# Designing a minibinder against a PqqD family protein

The starting design is a 91-residue minibinder that lays two helices against its target, a PqqD family protein from Megasphaera elsdenii.

Target sequence: MNIVYKWMSSKKPIQLVIKCRKEGDFSIVYGKTLEICYLNKTSGLVLSLCNGKNSIADIRNYMLAHFEVEASELEDDLVNIIRDLQWKQMVVLEE

Starting binder: DSSRRFRRIRRMIRKKDHIFFSILDRKVRRSEDGDGISEEEEKKMKMMWEIWQRIMYLFNSMGFDDDDDDDIEEIKKKLKKFMELLEELQQ

The binder's first helix rests on target Val4, Trp7, Arg83 and Trp87. Its second runs from target Ile3 and Trp7 past Gln86 to the strand carrying Val92 and Glu94, and the loop that follows reaches target Lys32.

All structures and binding changes here come from computer predictions, and none is measured. Each variant is compared with the parent sequence, meaning the best binder so far.

## Contacts along both helices

How do E42R and M56F rate as changes to binding? In the second helix, binder Glu42 touches target Ile3 and forms a salt bridge with Lys6, while binder Met56 rests on target Gln86. The pair is predicted to be very harmful, and the variant has no reliable placement on the target. Arginine may repel target Lys6, or the rigid phenylalanine may crowd Gln86.

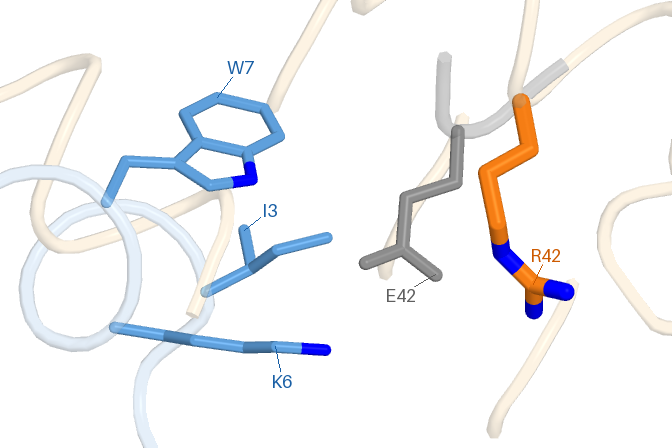
E42R near target Ile3, Lys6 and Trp7, with the variant laid onto the earlier pose, the old side chain gray, the new one orange and target residues blue. Dashes in these pictures mark polar contacts in a single prediction; the text counts only contacts that most of the models share.

Do L24M and V28Y make the binder stickier? In the first helix, Leu24 lies against target Val4 and Trp7, and Val28 grazes target Ile3. No, it is predicted to be about equally sticky. Methionine keeps only Trp7, and tyrosine still just brushes Ile3. Binder Arg29 and Arg30 gain salt bridges to target Asp76, with no evident net benefit.

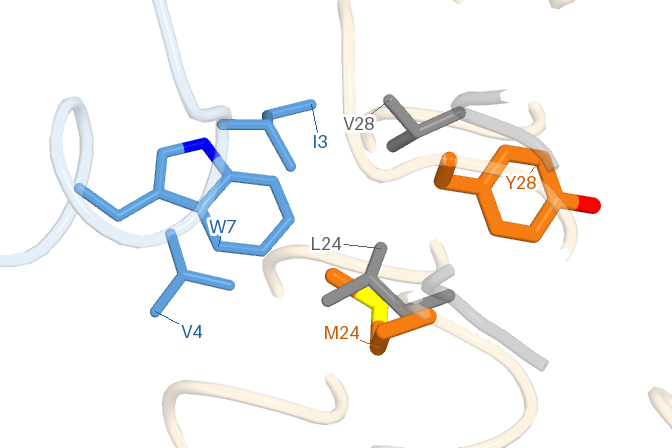
L24M and V28Y beside target Ile3, Val4 and Trp7.

Is the variant with F6Y and R14K an improvement or a regression? Binder Phe6 skims target Gln89, and binder Arg14 leans on target Trp87. Neither: its predicted binding is on par with the parent sequence. Tyrosine adds a hydrogen bond to Gln89, and lysine preserves the Trp87 contact, probably because it also has a long hydrocarbon stem.

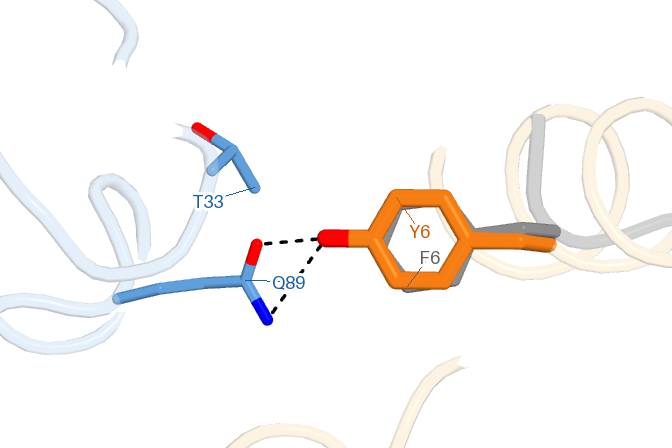
F6Y with target Thr33 and Gln89.

Would R14K with E42I help or hurt? Binder Arg14 contacts target Trp87, and binder Glu42 meets target Ile3 and Lys6. Neither, really, according to the model. Lysine holds Trp87 and isoleucine holds Ile3. The bridge to Lys6 disappears and looks dispensable, though a new one between binder Arg10 and target Glu35 may compensate.

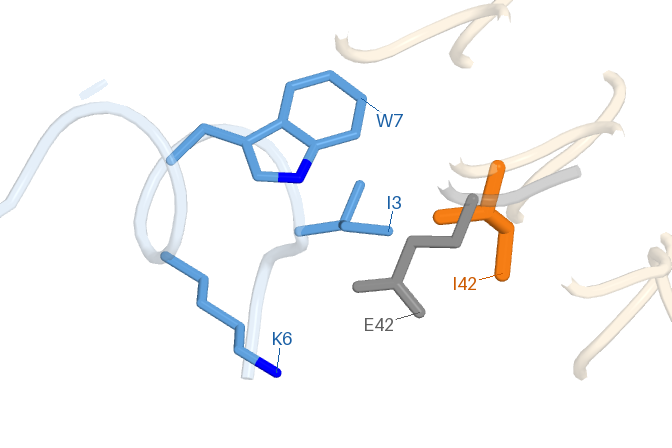
E42I with target Ile3, Lys6 and Trp7.

How do F6P and Y57S rate? Binder Phe6 lightly touches target Gln89, while Tyr57, in the second helix, covers target Val92 and hydrogen-bonds to Glu94. They are expected to be very harmful, and no dependable complex emerges. Proline could disturb the first helix, and serine is probably too short to stand in for tyrosine.

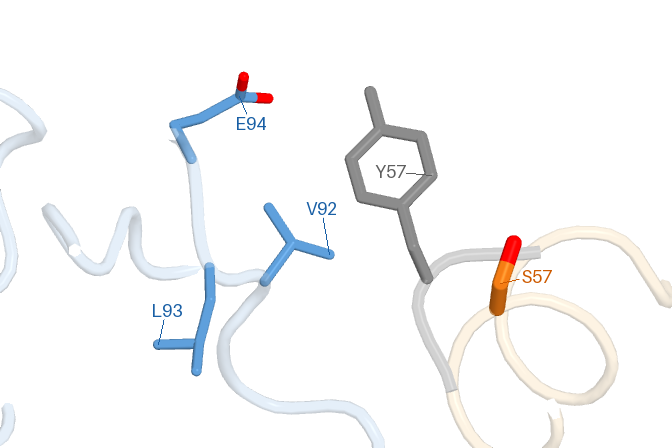
Y57S beside target Val92, Leu93 and Glu94.

## Around target Arg83, Trp87 and the neighboring strand

Do D17Q and M56I make the binder stickier? Binder Asp17 forms a salt bridge with target Arg83 and both packs against and hydrogen-bonds to Trp87; binder Met56 contacts target Gln86. Yes, it is predicted to be stickier, and this variant becomes the parent sequence. Gln17 keeps the packing on Trp87, Ile56 stays on Gln86, and binder Asp25 takes over the bridge to Arg83. That new pairing or a snugger isoleucine may explain the gain, but the swaps cannot be credited separately.

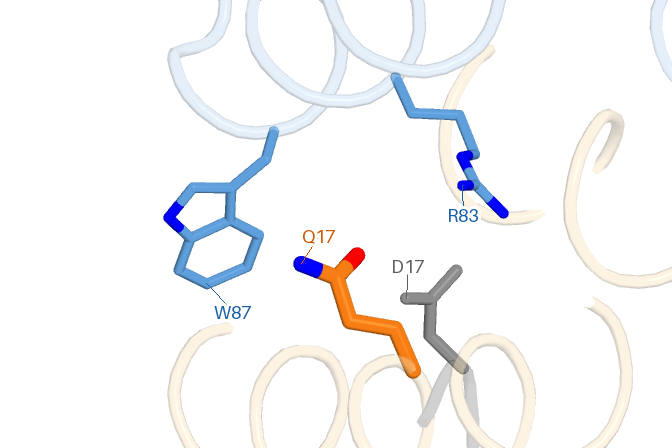
D17Q with target Arg83 and Trp87.

Is the variant with D25Q and I56V an improvement or a regression? Binder Asp25 pairs with target Arg83, and binder Ile56 sits on target Gln86. It is a predicted regression. Gln25 finds no lasting partner, and although valine still reaches Gln86, binder Ile13 and Gln17 leave target Trp87. Losing the charge, the bulk or both may loosen the first helix.

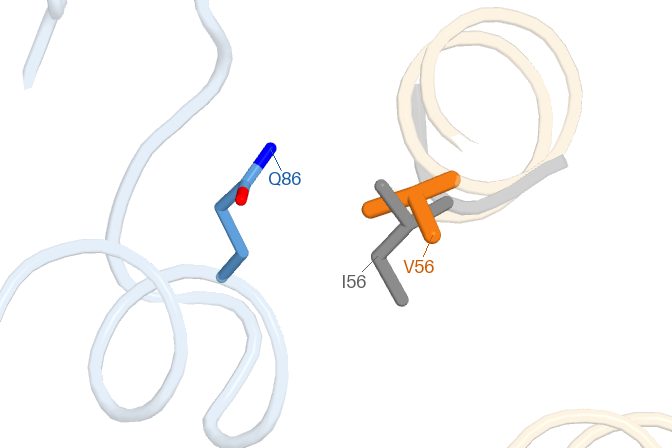
I56V against target Gln86.

Would Y57H and N60I help or hurt? Binder Tyr57 contacts target Val92 and Glu94. Binder Asn60 hydrogen-bonds to the backbone of target Gln86 and Val91, touches Gln89, and bonds through its own backbone to Lys32. They hurt predicted binding badly. Histidine keeps Val92 and the bond to Glu94, but Ile60 trades its hydrogen bonds for packing on target Leu16 and Val92, and binder Met62 loses target Lys32. Leaving backbone groups unpartnered is a likely cost.

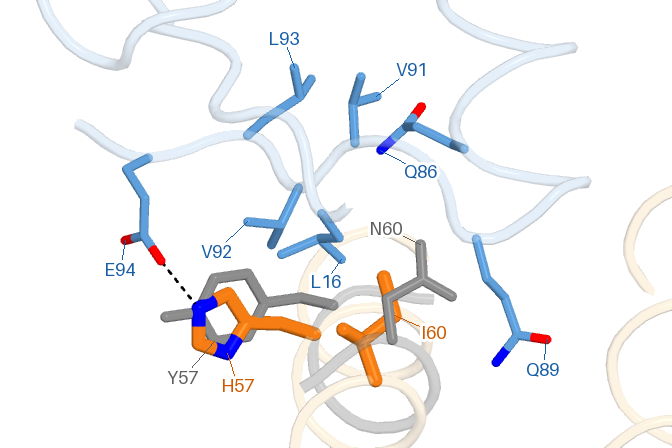
N60I and Y57H among target Leu16, Gln86, Gln89, Val91, Val92 and Glu94.

How do R10Q and I13E rate? Binder Arg10 and Ile13 both lie against target Trp87, and Arg10 also pairs with target Glu35. The model finds them very harmful and cannot place the variant with confidence. Glutamine gives up the charge pair, and glutamate puts a negative charge against an aromatic face, so either could be responsible.

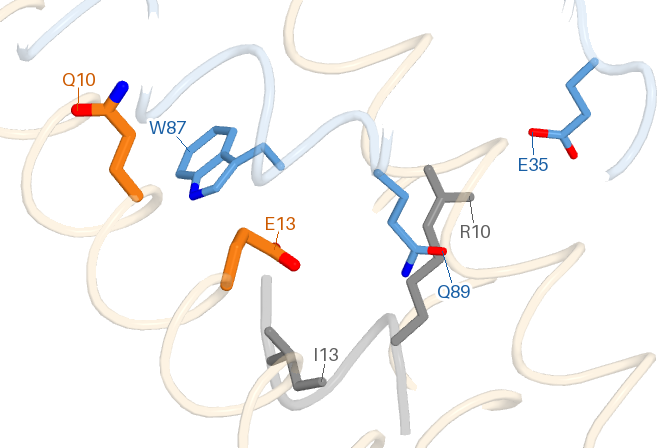
I13E and R10Q near target Glu35, Trp87 and Gln89.

Do Y57V and F59S make the binder stickier? Binder Tyr57 lies across target Val92 and Glu94, and binder Phe59 rests on target Gln89. No, it is predicted to be less sticky. Neither smaller residue keeps a stable contact, which suggests that this end of the helix needs reach. Binder Asp25 also loses its bridge to target Arg83.

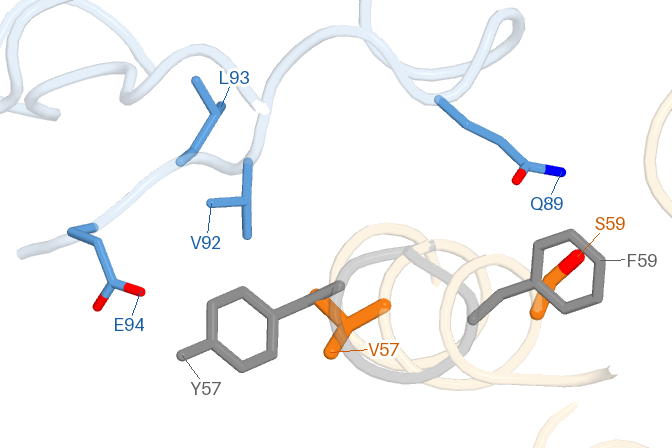
Y57V and F59S with target Gln89, Val92 and Glu94.

Is the variant with I13V and E32Q an improvement or a regression? Binder Ile13 touches target Trp87, and binder Glu32 sits near the similarly charged target Asp76. Neither, as its modelled binding matches that of the parent sequence. Valine still meets Trp87, and glutamine skims target Asn2 and Asp76. The like charges may be too exposed to matter much.

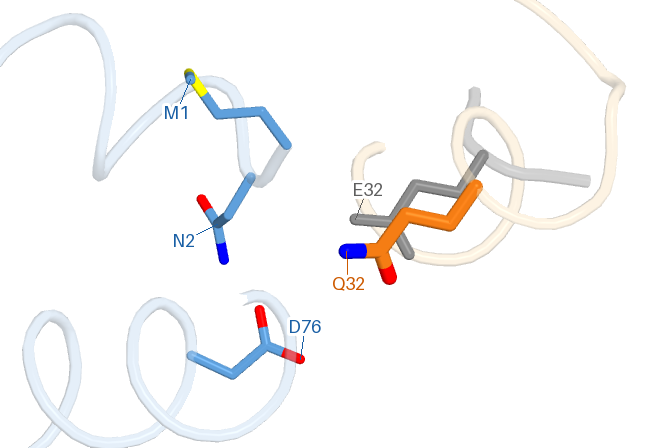
E32Q near target Met1, Asn2 and Asp76.

Would E42G and N60Q help or hurt? Binder Glu42 rests on target Ile3, and binder Asn60 bonds to the backbone of target Gln86 and Val91. They are predicted to hurt greatly, leaving no trustworthy pose. Glycine can weaken a helix, and glutamine, though it carries the same amide as asparagine, may be too long for this site.

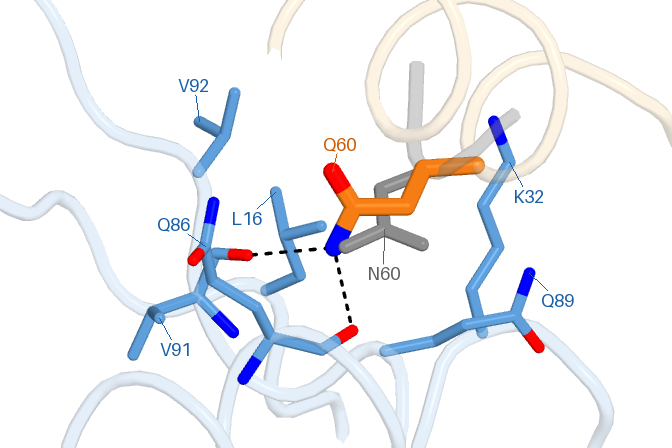
N60Q among target Lys32, Gln86, Gln89 and Val91.

## The target's N-terminal helix and nearby contacts

How do L24F and E42K rate? Binder Leu24 covers target Val4 and Trp7, and binder Glu42 touches target Ile3. They are most likely harmful to predicted binding. Phenylalanine keeps both partners, but lysine leaves Ile3 and only grazes Trp7, and binder Arg10 slips off target Trp87. As with arginine earlier, a positive charge at position 42 may sit poorly near target Lys6, though neither is tested alone.

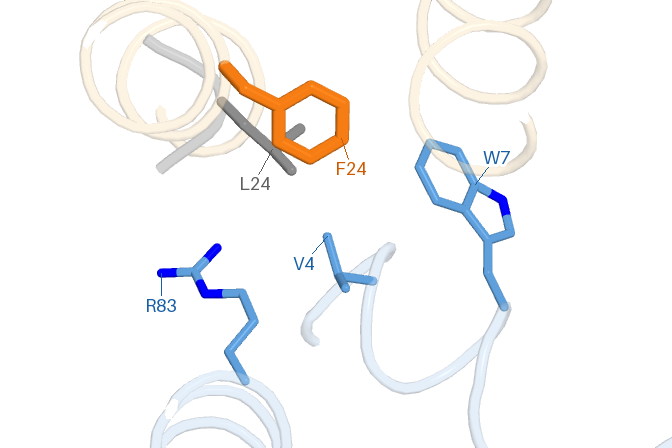
L24F with target Val4, Trp7 and Arg83.

Do D25F and I56V make the binder stickier? Binder Asp25 makes the salt bridge to target Arg83, and binder Ile56 contacts target Gln86. No, the model expects it to be less sticky. Phenylalanine lies against Arg83 but cannot balance its charge. Valine keeps Gln86, yet binder Gln17 again loses target Trp87, so the smaller residue may share the blame.

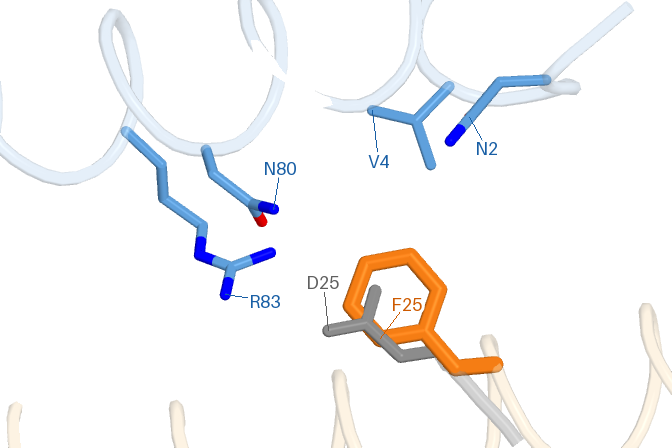
D25F near target Asn2, Val4, Asn80 and Arg83.

Is the variant with R14Q and W49Y an improvement or a regression? Binder Arg14 rests on target Trp87, and Trp49, in the second helix, spans target Val4, Trp7 and Met8. It is a predicted improvement and becomes the parent sequence. Glutamine retains Trp87, tyrosine keeps Val4 and Trp7 but releases Met8, and binder Arg10 gains a hydrogen bond to the backbone of target Trp87. The smaller side chains may let the helices settle better, though neither swap is isolated.

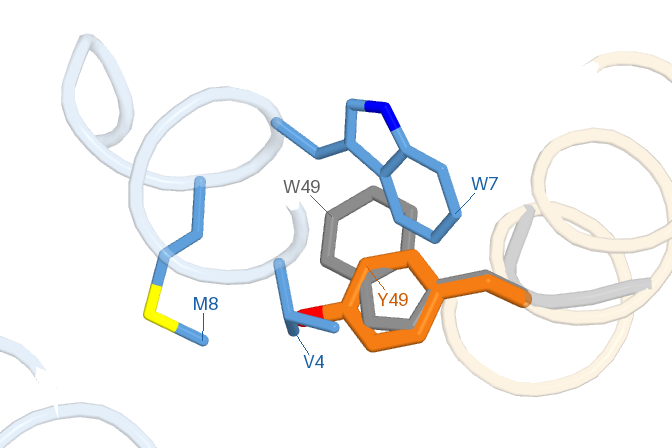
W49Y against target Val4, Trp7 and Met8.

## The binder's loop and second helix

Would D25Q and F64P help or hurt? Binder Asp25 pairs with target Arg83, and Phe64, in the loop, leans on target Lys32. They hurt, in the prediction. Gln25 again has no steady partner, proline merely brushes target Thr33, and binder Arg10 loses its bond to target Trp87. Every variant lacking Asp25 has fared worse, which points to the salt bridge, although each carries a second swap.

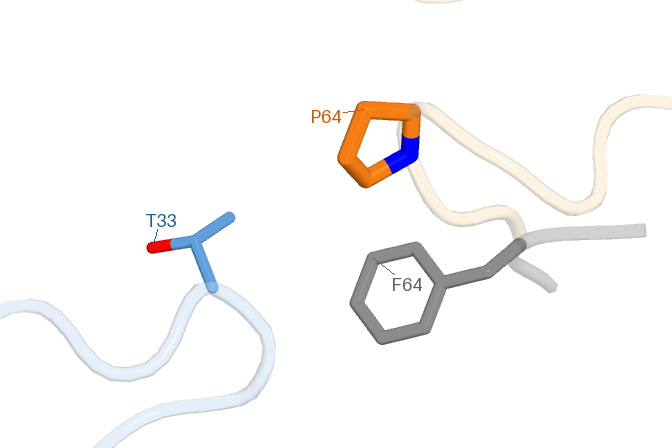
F64P near target Thr33, with the old binder laid onto the new pose.

How do W52K and F64D rate? Binder Trp52 lies against target Arg83 and Gln86, and binder Phe64 against target Lys32. They are predicted to be very harmful, with no convincing placement of the binder. Both swaps exchange a broad ring for a charge, and the lysine may also repel target Arg83.

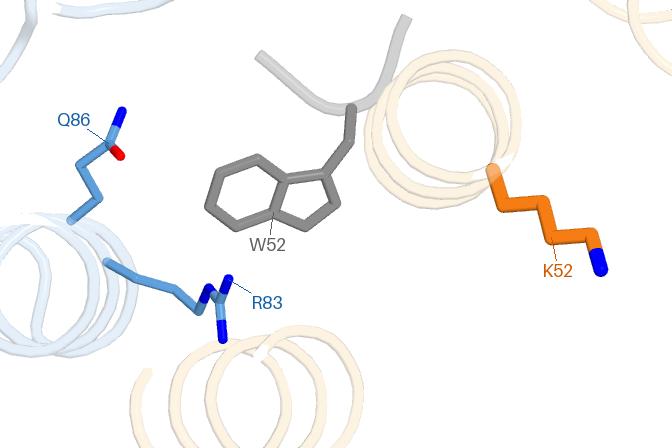
W52K near target Arg83 and Gln86, with the variant laid onto the earlier pose.

Do V28A and Y57R make the binder stickier? Binder Val28 rests on target Ile3, and binder Tyr57 contacts target Val92 and Glu94. No, it is computed to be less sticky. Alanine only skims target Asn2 and Ile3, while arginine leaves Val92 and Glu94 to bond with the backbone of target Leu93. Reduced packing at both sites is a plausible cause.

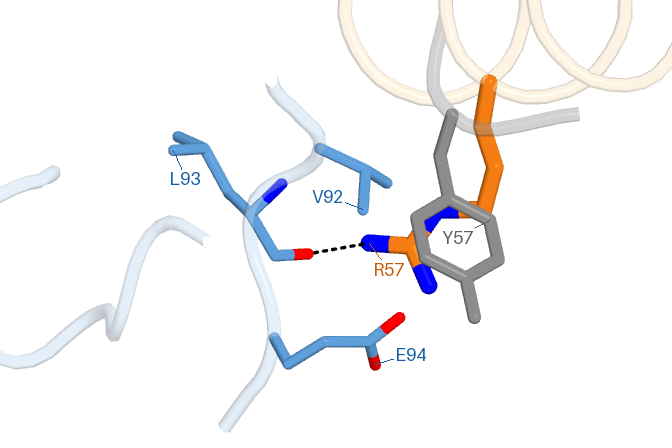
Y57R beside target Val92, Leu93 and Glu94.

Is the variant with Q53E and Y57R an improvement or a regression? Binder Gln53 hydrogen-bonds to target Gln86, and binder Tyr57 meets target Val92 and Glu94. It is a large predicted regression. Glutamate keeps the bond, and arginine touches Val92 and forms a salt bridge with Glu94, so the local contacts do not explain the drop. It may reflect losses in the first helix, where binder Arg10, Leu24 and Asp25 give up their hydrogen bond to target Trp87, packing on Val4 and bridge to Arg83, respectively.

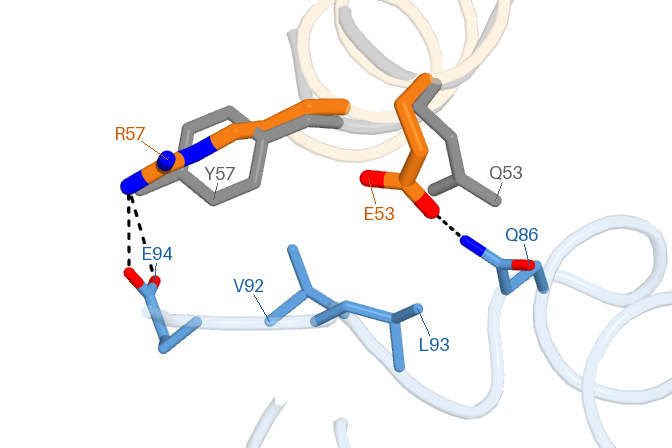
Y57R and Q53E with target Gln86, Val92 and Glu94.

## What this target wants

The best design carries R14Q, D17Q, W49Y and M56I. It is predicted to bind better than the start, and its interface is modelled with confidence.

Best binder: DSSRRFRRIRRMIQKKQHIFFSILDRKVRRSEDGDGISEEEEKKMKMMYEIWQRIIYLFNSMGFDDDDDDDIEEIKKKLKKFMELLEELQQ

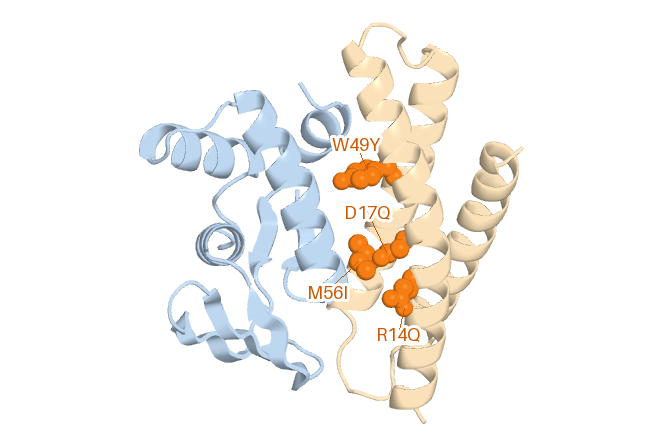
The whole final complex, with the target pale blue, the binder pale orange and side chains that differ from the start as orange spheres.

The predictions favor surrounding target Trp87 with binder Arg10, a small branched hydrophobe at 13, and glutamines at 14 and 17. For target Arg83 they favor binder Asp25 as a charge partner, with Phe21 and Trp52 alongside, and for target Gln86, binder Gln53 and Ile56. Target Ile3, Val4 and Trp7 suit hydrophobic cover from binder Leu24, Val28 and Tyr49.

Toward the target's strand and loops, the predictions favor aromatic rings at binder positions 57, 59 and 64, and the short amide of Asn60 for bonding to the target backbone. Binder positions 6 and 32 tolerate conservative swaps.

Since all swaps come in pairs, the warnings are tentative. The predictions argue against a positive charge at binder position 42, new charges at 13, 52, 53 or 64, proline or glycine in the helices, shrinking Ile56, and replacing Asp25, Tyr57 or Asn60.